Scientist: The target is a nucleotidyltransferase family protein from Bacteroidota: MIPQQAAIQHYFGSQPVQKAYLFGSQARGEATTDSDIDILVELEPMVSLFDFVRMKLQLEDLLHLSVDLVSANGLSPHVKPYIDQDKMLIYEKTAN

The starting binder is a nanobody, numbered sequentially rather than by an antibody scheme: QVQLQESGGGLVQPGGSLRLSCAASGSVSGIQNMGWYRQPPGKQREWVATIFRRGRTIYADSVKGRFAISRDNAKNTVYLQMNDLKPEDTAVYYCNAELLDLESWGQGTQVTVSS

A model of the two together, with the target as the first chain:
């Protein structure tokens, strides 16, 4: 569990995100104090590119860390298995 | 729109090195990752390496330890350092950029490893 996970979950609750996962060093438990945060998101339909970039910037402001935000929707099938190996669910939008 | 321009290909002897470059222009702020693919003669295009916007890298097993992908954020340019090159690395190398649900590809640069 990373520091500020509750803040991340609260932020995604107000965004067009269905699920979010950590991947990379944070998901493997190899992170240092200043490590970047890698987040994979499954987005709701019709999310614009502007909305995606805004979420990245707002997360960086919230966390005071660099965030690598990646959309599962655009992830190539060649790259996806490497991310899926390490990913850890940190947010899932409540049905209803 | 994102435009990609590869450079740095050429002819090299086995065991040699090359550095490929891929410059991105246009609507680059939306790129979530960039990478390299290659198409060997008579074979399907295959993935080589990917770098994410904040610098995390991943590699195909066949190139781990020999190739290194990196980026220069100020130039919107991604590099592929290829060391200890082997004849089986001969291919056209393509740069790729992925945005939300779109892809851009460069035109490719030829790498030939032969004595």
């Amino acid at each position: 569990m990373i520091p500020q996970q509750a803040a991340i979950q609260h932020y995604f609750g107000s965004q067009p995100v269905q699920k979010a996962y950590l991947f990379g060093s944070q998901a493997r438990g190899e992170a240092t104090t200043d490590s970047d945060i890698d987040i994979l998101v499954e987005l709701e339909p019709m999310v614009s590119l502007f909305d995606f970039v805004r979420m990245k910037l707002q997360l960086e402001d919230l966390l005071h860390l660099s965030v690598d935000l990646v959309s599962a929707n655009g992830l190539s099938p060649h790259v996806k298995p490497y991310i899926d190996q390490d990913k850890m669910l940190i947010y899932e939008k409540t049905a209803n | 729109q994102v435009q990609l321009q590869e450079s740095g290909g050429g002819l090299v002897q086995p065991g040699g090195s090359l550095r490929l470059s891929c410059a991105a222009s246009g609507s680059v702020s939306g790129i979530q990752n960039m990478g390299w693919y290659r198409q060997p003669p008579g074979k399907q295009r295959e993935w080589v390496a990917t770098i994410f916007r904040r610098g995390r890298t991943i590699y195909a097993d066949s190139v781990k330890g020999r190739f290194a992908i990196s980026r220069d954020n100020a130039k919107n340019t991604v590099y592929l350092q290829m060391n200890d090159l082997k004849p089986e690395d001969t291919a056209v190398y393509y740069c790729n950029a992925e945005l939300l649900d779109l892809e851009s590809w460069g035109q490719g640069t030829q790498v030939t490893v032969s004595s």

Where do they meet?

Colleague: The binder's CDR1 lies against target V70 and S71. CDR2 spans the target's acidic D68 and nonpolar surface around V79 and Y82, while CDR3 reaches target L49, F52 and S76. All structures and effects here are model predictions, untested by experiment.

Scientist: Binder Q32 touches target V70 and hydrogen-bonds to the S71 backbone; binder T50 touches target V79. Does a Q32→I, T50→M variant gain or lose affinity?

Colleague: It loses predicted affinity, so the start remains the incumbent, our best so far. No reliable pose emerges. Isoleucine cannot form glutamine's side-chain hydrogen bond, but either substitution could be responsible.

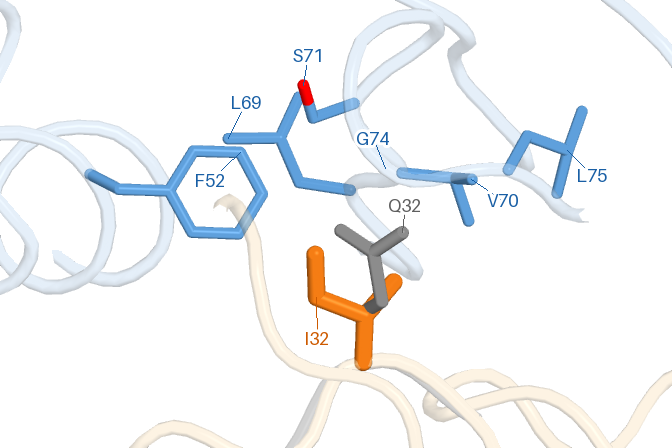
Q32→I overlaid on the earlier pose, with the old side chain gray, the new orange, and target residues including V70 and S71 blue. Throughout, dashed lines are the polar contacts of just the one model drawn; the discussion ignores those that don't recur across predictions.

Scientist: Binder D101 grazes target G74. Is D101→S deleterious?

Colleague: No, it is predicted to be neutral, and D101 stays. Serine only brushes target N73 and G74, suggesting little depends on this side chain.

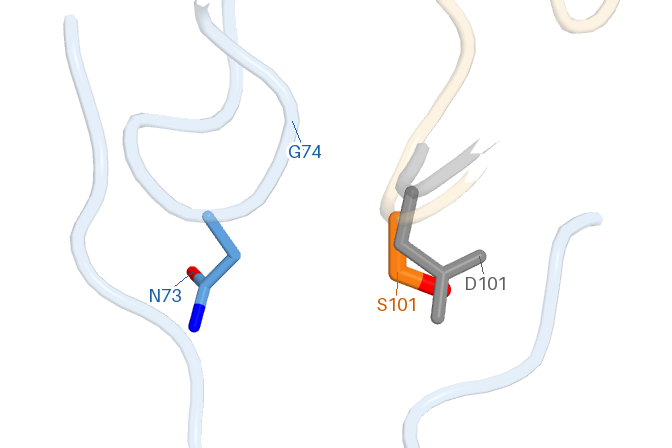
D101→S beside target N73 and G74.

Scientist: Binder G30 skims target L49 and V53, and binder N33 target L75. Binder F52 rests on target V70 and I83; binder E98 bonds to target S76's backbone. How would G30→S, N33→D, F52→Y and E98→P fare together?

Colleague: Likely worse than the incumbent. Without a dependable modelled pose, the cause stays open.

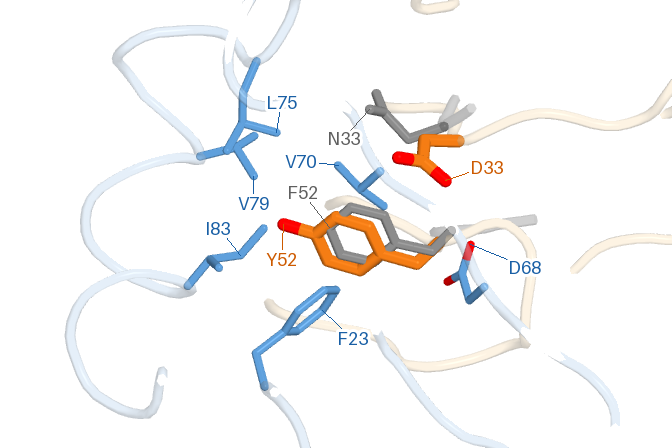
F52→Y and N33→D overlaid on the earlier pose, near target V70, L75 and I83.

Scientist: Binder R54, R56 and I58 touch target S66–D68, F23, and V79 and Y82, respectively; binder L100 meets target L49 and F52. Does combining R54→W, R56→V, I58→W and L100→H affect binding at all?

Colleague: Yes, it weakens predicted binding. The variant's placement is uncertain, and no single substitution can be blamed.

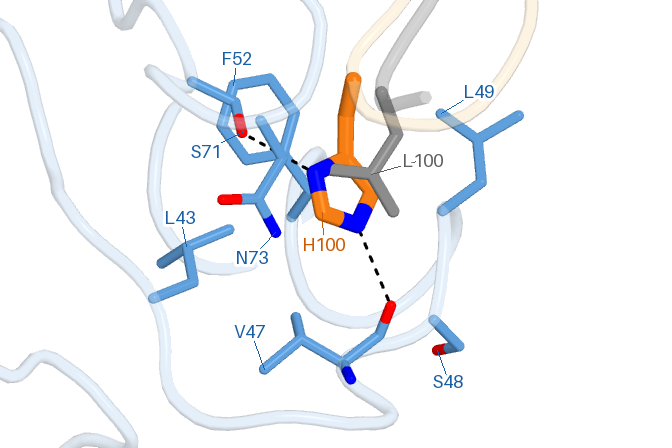
L100→H near target L49, F52 and S71.

Scientist: Back at the binder residues facing target V70, S71, L75 and S76, does Q32→H with N33→I, F52→Y and E98→H gain or lose affinity?

Colleague: It loses computed affinity. Disrupted hydrogen bonds to the target backbone might contribute, but there is no trustworthy pose to check.

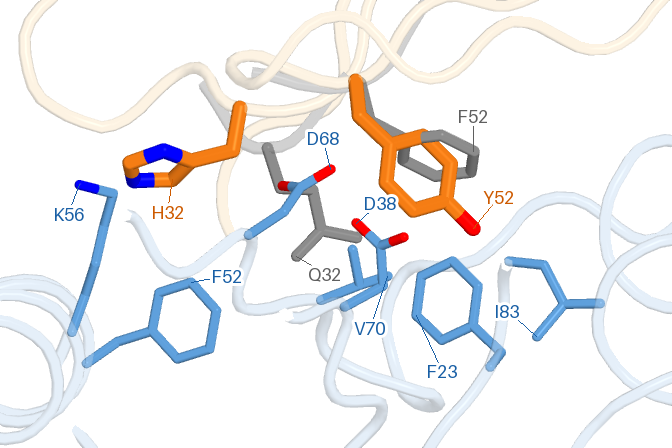
Q32→H and F52→Y overlaid on the earlier pose, near target F52, V70 and I83.

Scientist: Binder R53 lies against target K56. Binder L100, on target L49 and F52, also shares a backbone hydrogen bond with target G74. Is R53→T with L100→P deleterious?

Colleague: No, it is predicted to be advantageous and becomes the incumbent. Proline keeps those contacts and adds target S71, while the backbones of binder T53 and R54 bond to target D68. Stiffening CDR3 may help, as may removing a positive charge beside lysine.

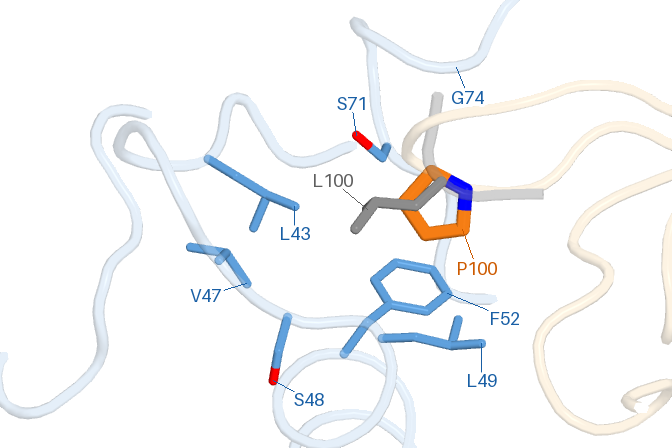
L100→P among target L49, F52, S71 and G74.

Scientist: Binder S29 grazes target V53. Binder R56 now touches target F23 and G24 and pairs with D86, near the like-charged R28. Binder F52 and I58 keep their original contacts. How would S29→L, F52→I, R56→V and I58→L fare?

Colleague: Likely better, and all four carry forward. Binder L29 settles on target V53, while binder I52, V56 and L58 together cover target F23, V79 and Y82. Aliphatic side chains plausibly suit these nonpolar surfaces, outweighing lost salt bridges to target D86 and D36.

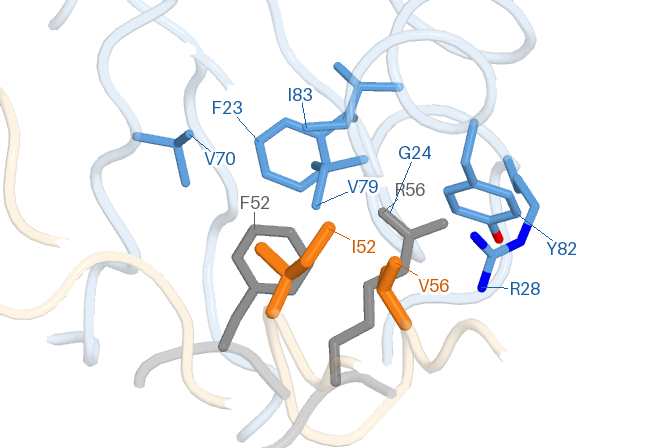
F52→I and R56→V near target F23, R28, V79 and Y82.

Scientist: Binder N33 brushes target V79, and binder L58 sits on target V79 and Y82. Does N33→V with L58→F do anything?

Colleague: Yes, it weakens modelled binding. Valine skims target L75, and phenylalanine keeps leucine's partners, but binder V56 loses target Y82. The ring may crowd its neighbour, though N33→V could also matter.

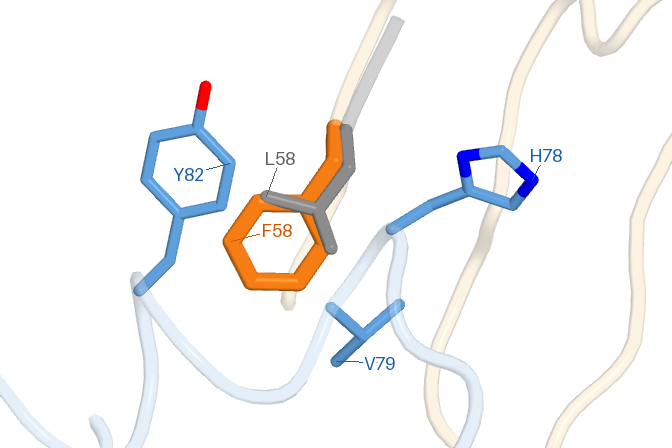
L58→F beside target H78, V79 and Y82.

Scientist: Binder T50 grazes target V79, binder T53 touches target D68, and binder G55 has no stable partner. Does combining T50→G, T53→S, G55→W and L58→V gain or lose affinity?

Colleague: Neither; predicted affinity is about unchanged, and the incumbent stays. Serine hydrogen-bonds to target D38, tryptophan skims target S25 and R28, and valine keeps target Y82 but loses V79. Gains and losses may cancel.

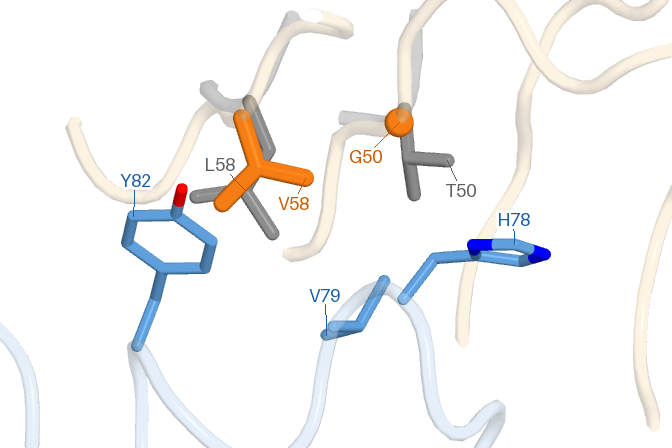
L58→V and T50→G near target H78, V79 and Y82.

Scientist: Binder Q32 still bonds to target S71, binder E98 now only brushes target G74–S76, and binder T53 and P100 sit as described. Is Q32→M with T53→R, E98→S and P100→L deleterious?

Colleague: Yes, it is predicted to be. The binder shifts, methionine and serine make no lasting contact, and leucine keeps only target F52. Arginine pairs with target D68 but approaches K56. The lost contacts probably outweigh the new ones.

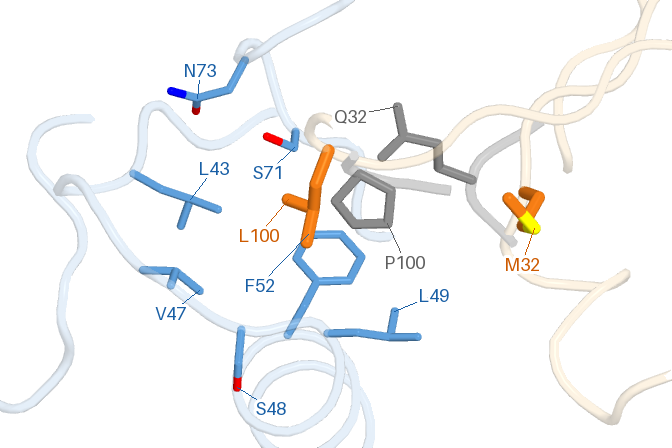
P100→L and Q32→M near target L49, F52 and S71.

Scientist: How would Q32→Y alone fare, replacing the glutamine on target V70 and S71?

Colleague: Likely worse than the incumbent. Tyrosine finds no stable partner, the pose moves, and binder L29 leaves target V53. Glutamine's hydrogen bond may hold CDR1 in place.

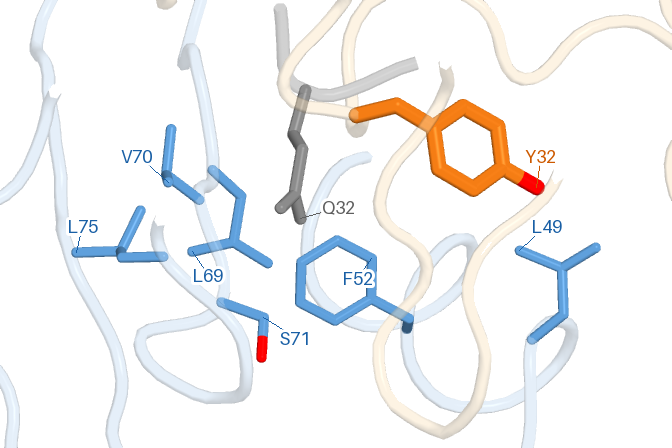
Q32→Y near target L69, V70 and S71.

Scientist: Binder N33 skims target V79, and binder P100 rests on target L49, F52 and S71. Is N33→D with P100→W deleterious?

Colleague: Yes, according to the prediction. Aspartate grazes target S76 and V79. Tryptophan adds target L43, V47 and S48 but loses S71, and binder L99 loses target L49. Either bulk or a charge beside nonpolar surface could be the cost.

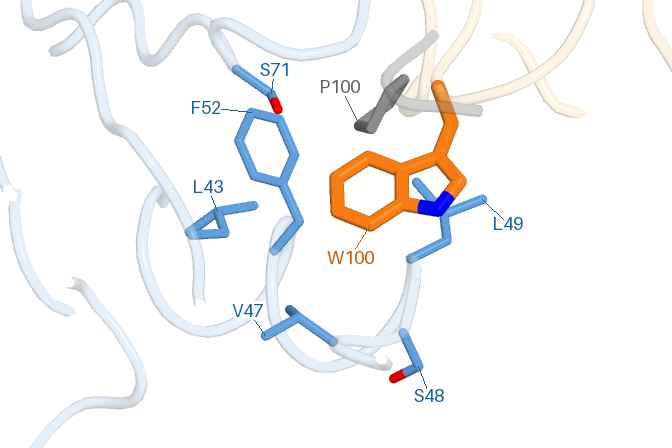
P100→W among target L43, V47, S48, L49 and F52.

Scientist: Does L58→M, at the contact with target V79 and Y82, do anything to binding?

Colleague: Not really; it is computed to be neutral, so leucine stays. Methionine touches the same pair, presumably because it is similarly sized and nonpolar.

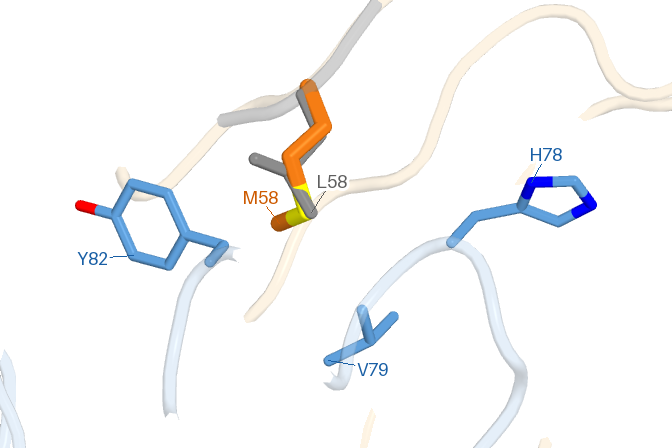
L58→M beside target V79 and Y82.

Scientist: Binder I52 touches target F23 and V79. Does the reversion I52→F gain or lose affinity?

Colleague: It loses predicted affinity. The ring reaches target V70, V79 and I83 but leaves F23, and binder T53 no longer rests on target D68. The smaller isoleucine may let CDR2 seat better.

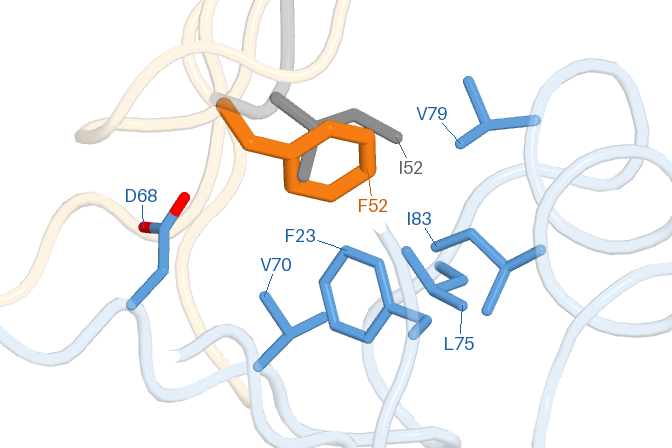
I52→F among target F23, V70, V79 and I83.

Scientist: Is Q32→S deleterious, with a shorter polar side chain facing target V70 and S71?

Colleague: Yes, in the model. Serine merely brushes target L69, and binder L29 again loses target V53. Polarity apparently needs glutamine's reach here.

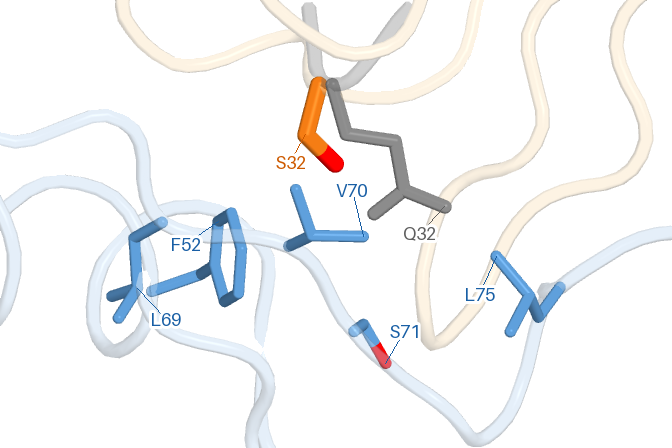
Q32→S near target L69, V70 and S71.

Scientist: Binder R54 has no persistent target contact in the incumbent. How would R54→N fare?

Colleague: Likely far better, and it becomes the incumbent. Asparagine hydrogen-bonds to target D38 and nestles against D38 and D68. Binder T53 gains a hydrogen bond to target D68, and binder I52 and D101 reach target Y82 and N73, respectively. A short amide seems to fit this acidic pair better than a long, flexible arginine.

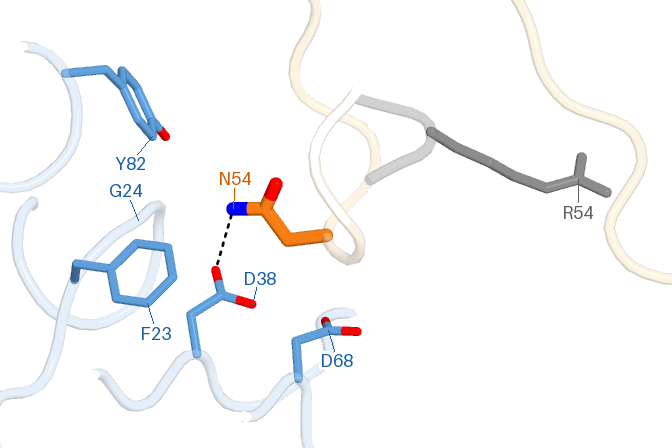
R54→N near target D38 and D68, with the old binder overlaid on the new pose.

Scientist: Which design is best overall?

Colleague: The one carrying S29→L, F52→I, R53→T, R54→N, R56→V, I58→L and L100→P, predicted to be far better than the start, with a confidently modelled interface: QVQLQESGGGLVQPGGSLRLSCAASGSVLGIQNMGWYRQPPGKQREWVATIITNGVTLYADSVKGRFAISRDNAKNTVYLQMNDLKPEDTAVYYCNAELPDLESWGQGTQVTVSS

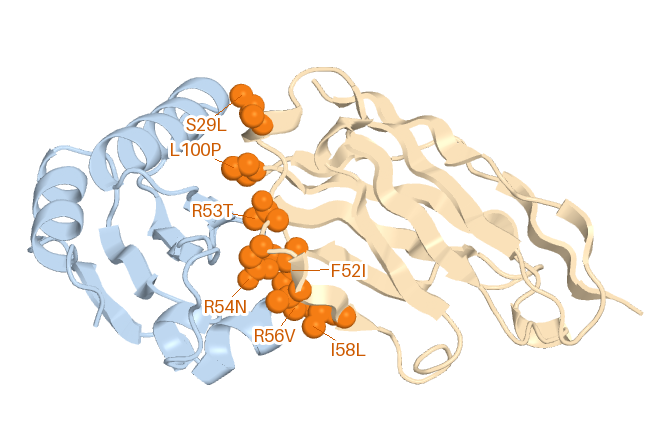
The final complex, target pale blue and binder pale orange, with side chains that differ from the start as orange spheres.

Scientist: What does this target want from a binder?

Colleague: The predictions favor well-placed neutral polar groups: binder Q32 at the target's S71 backbone, and binder T53 and N54 at target D68 and D38. They favor aliphatic side chains at binder 52, 56 and 58 over target V79 and Y82, binder L29 on target V53, and binder P100 on target F52 and S71. Binder Y37 and W47 on target H78, and binder E98 on target S76, persist from the start.

Single substitutions support binder Q32, I52 and N54 most directly; the other retained changes succeed in groups. Avoid replacing Q32 or restoring phenylalanine at binder 52 or arginine at 54. Treat aromatics at binder 58 and 100 cautiously too, although they only appear alongside other substitutions.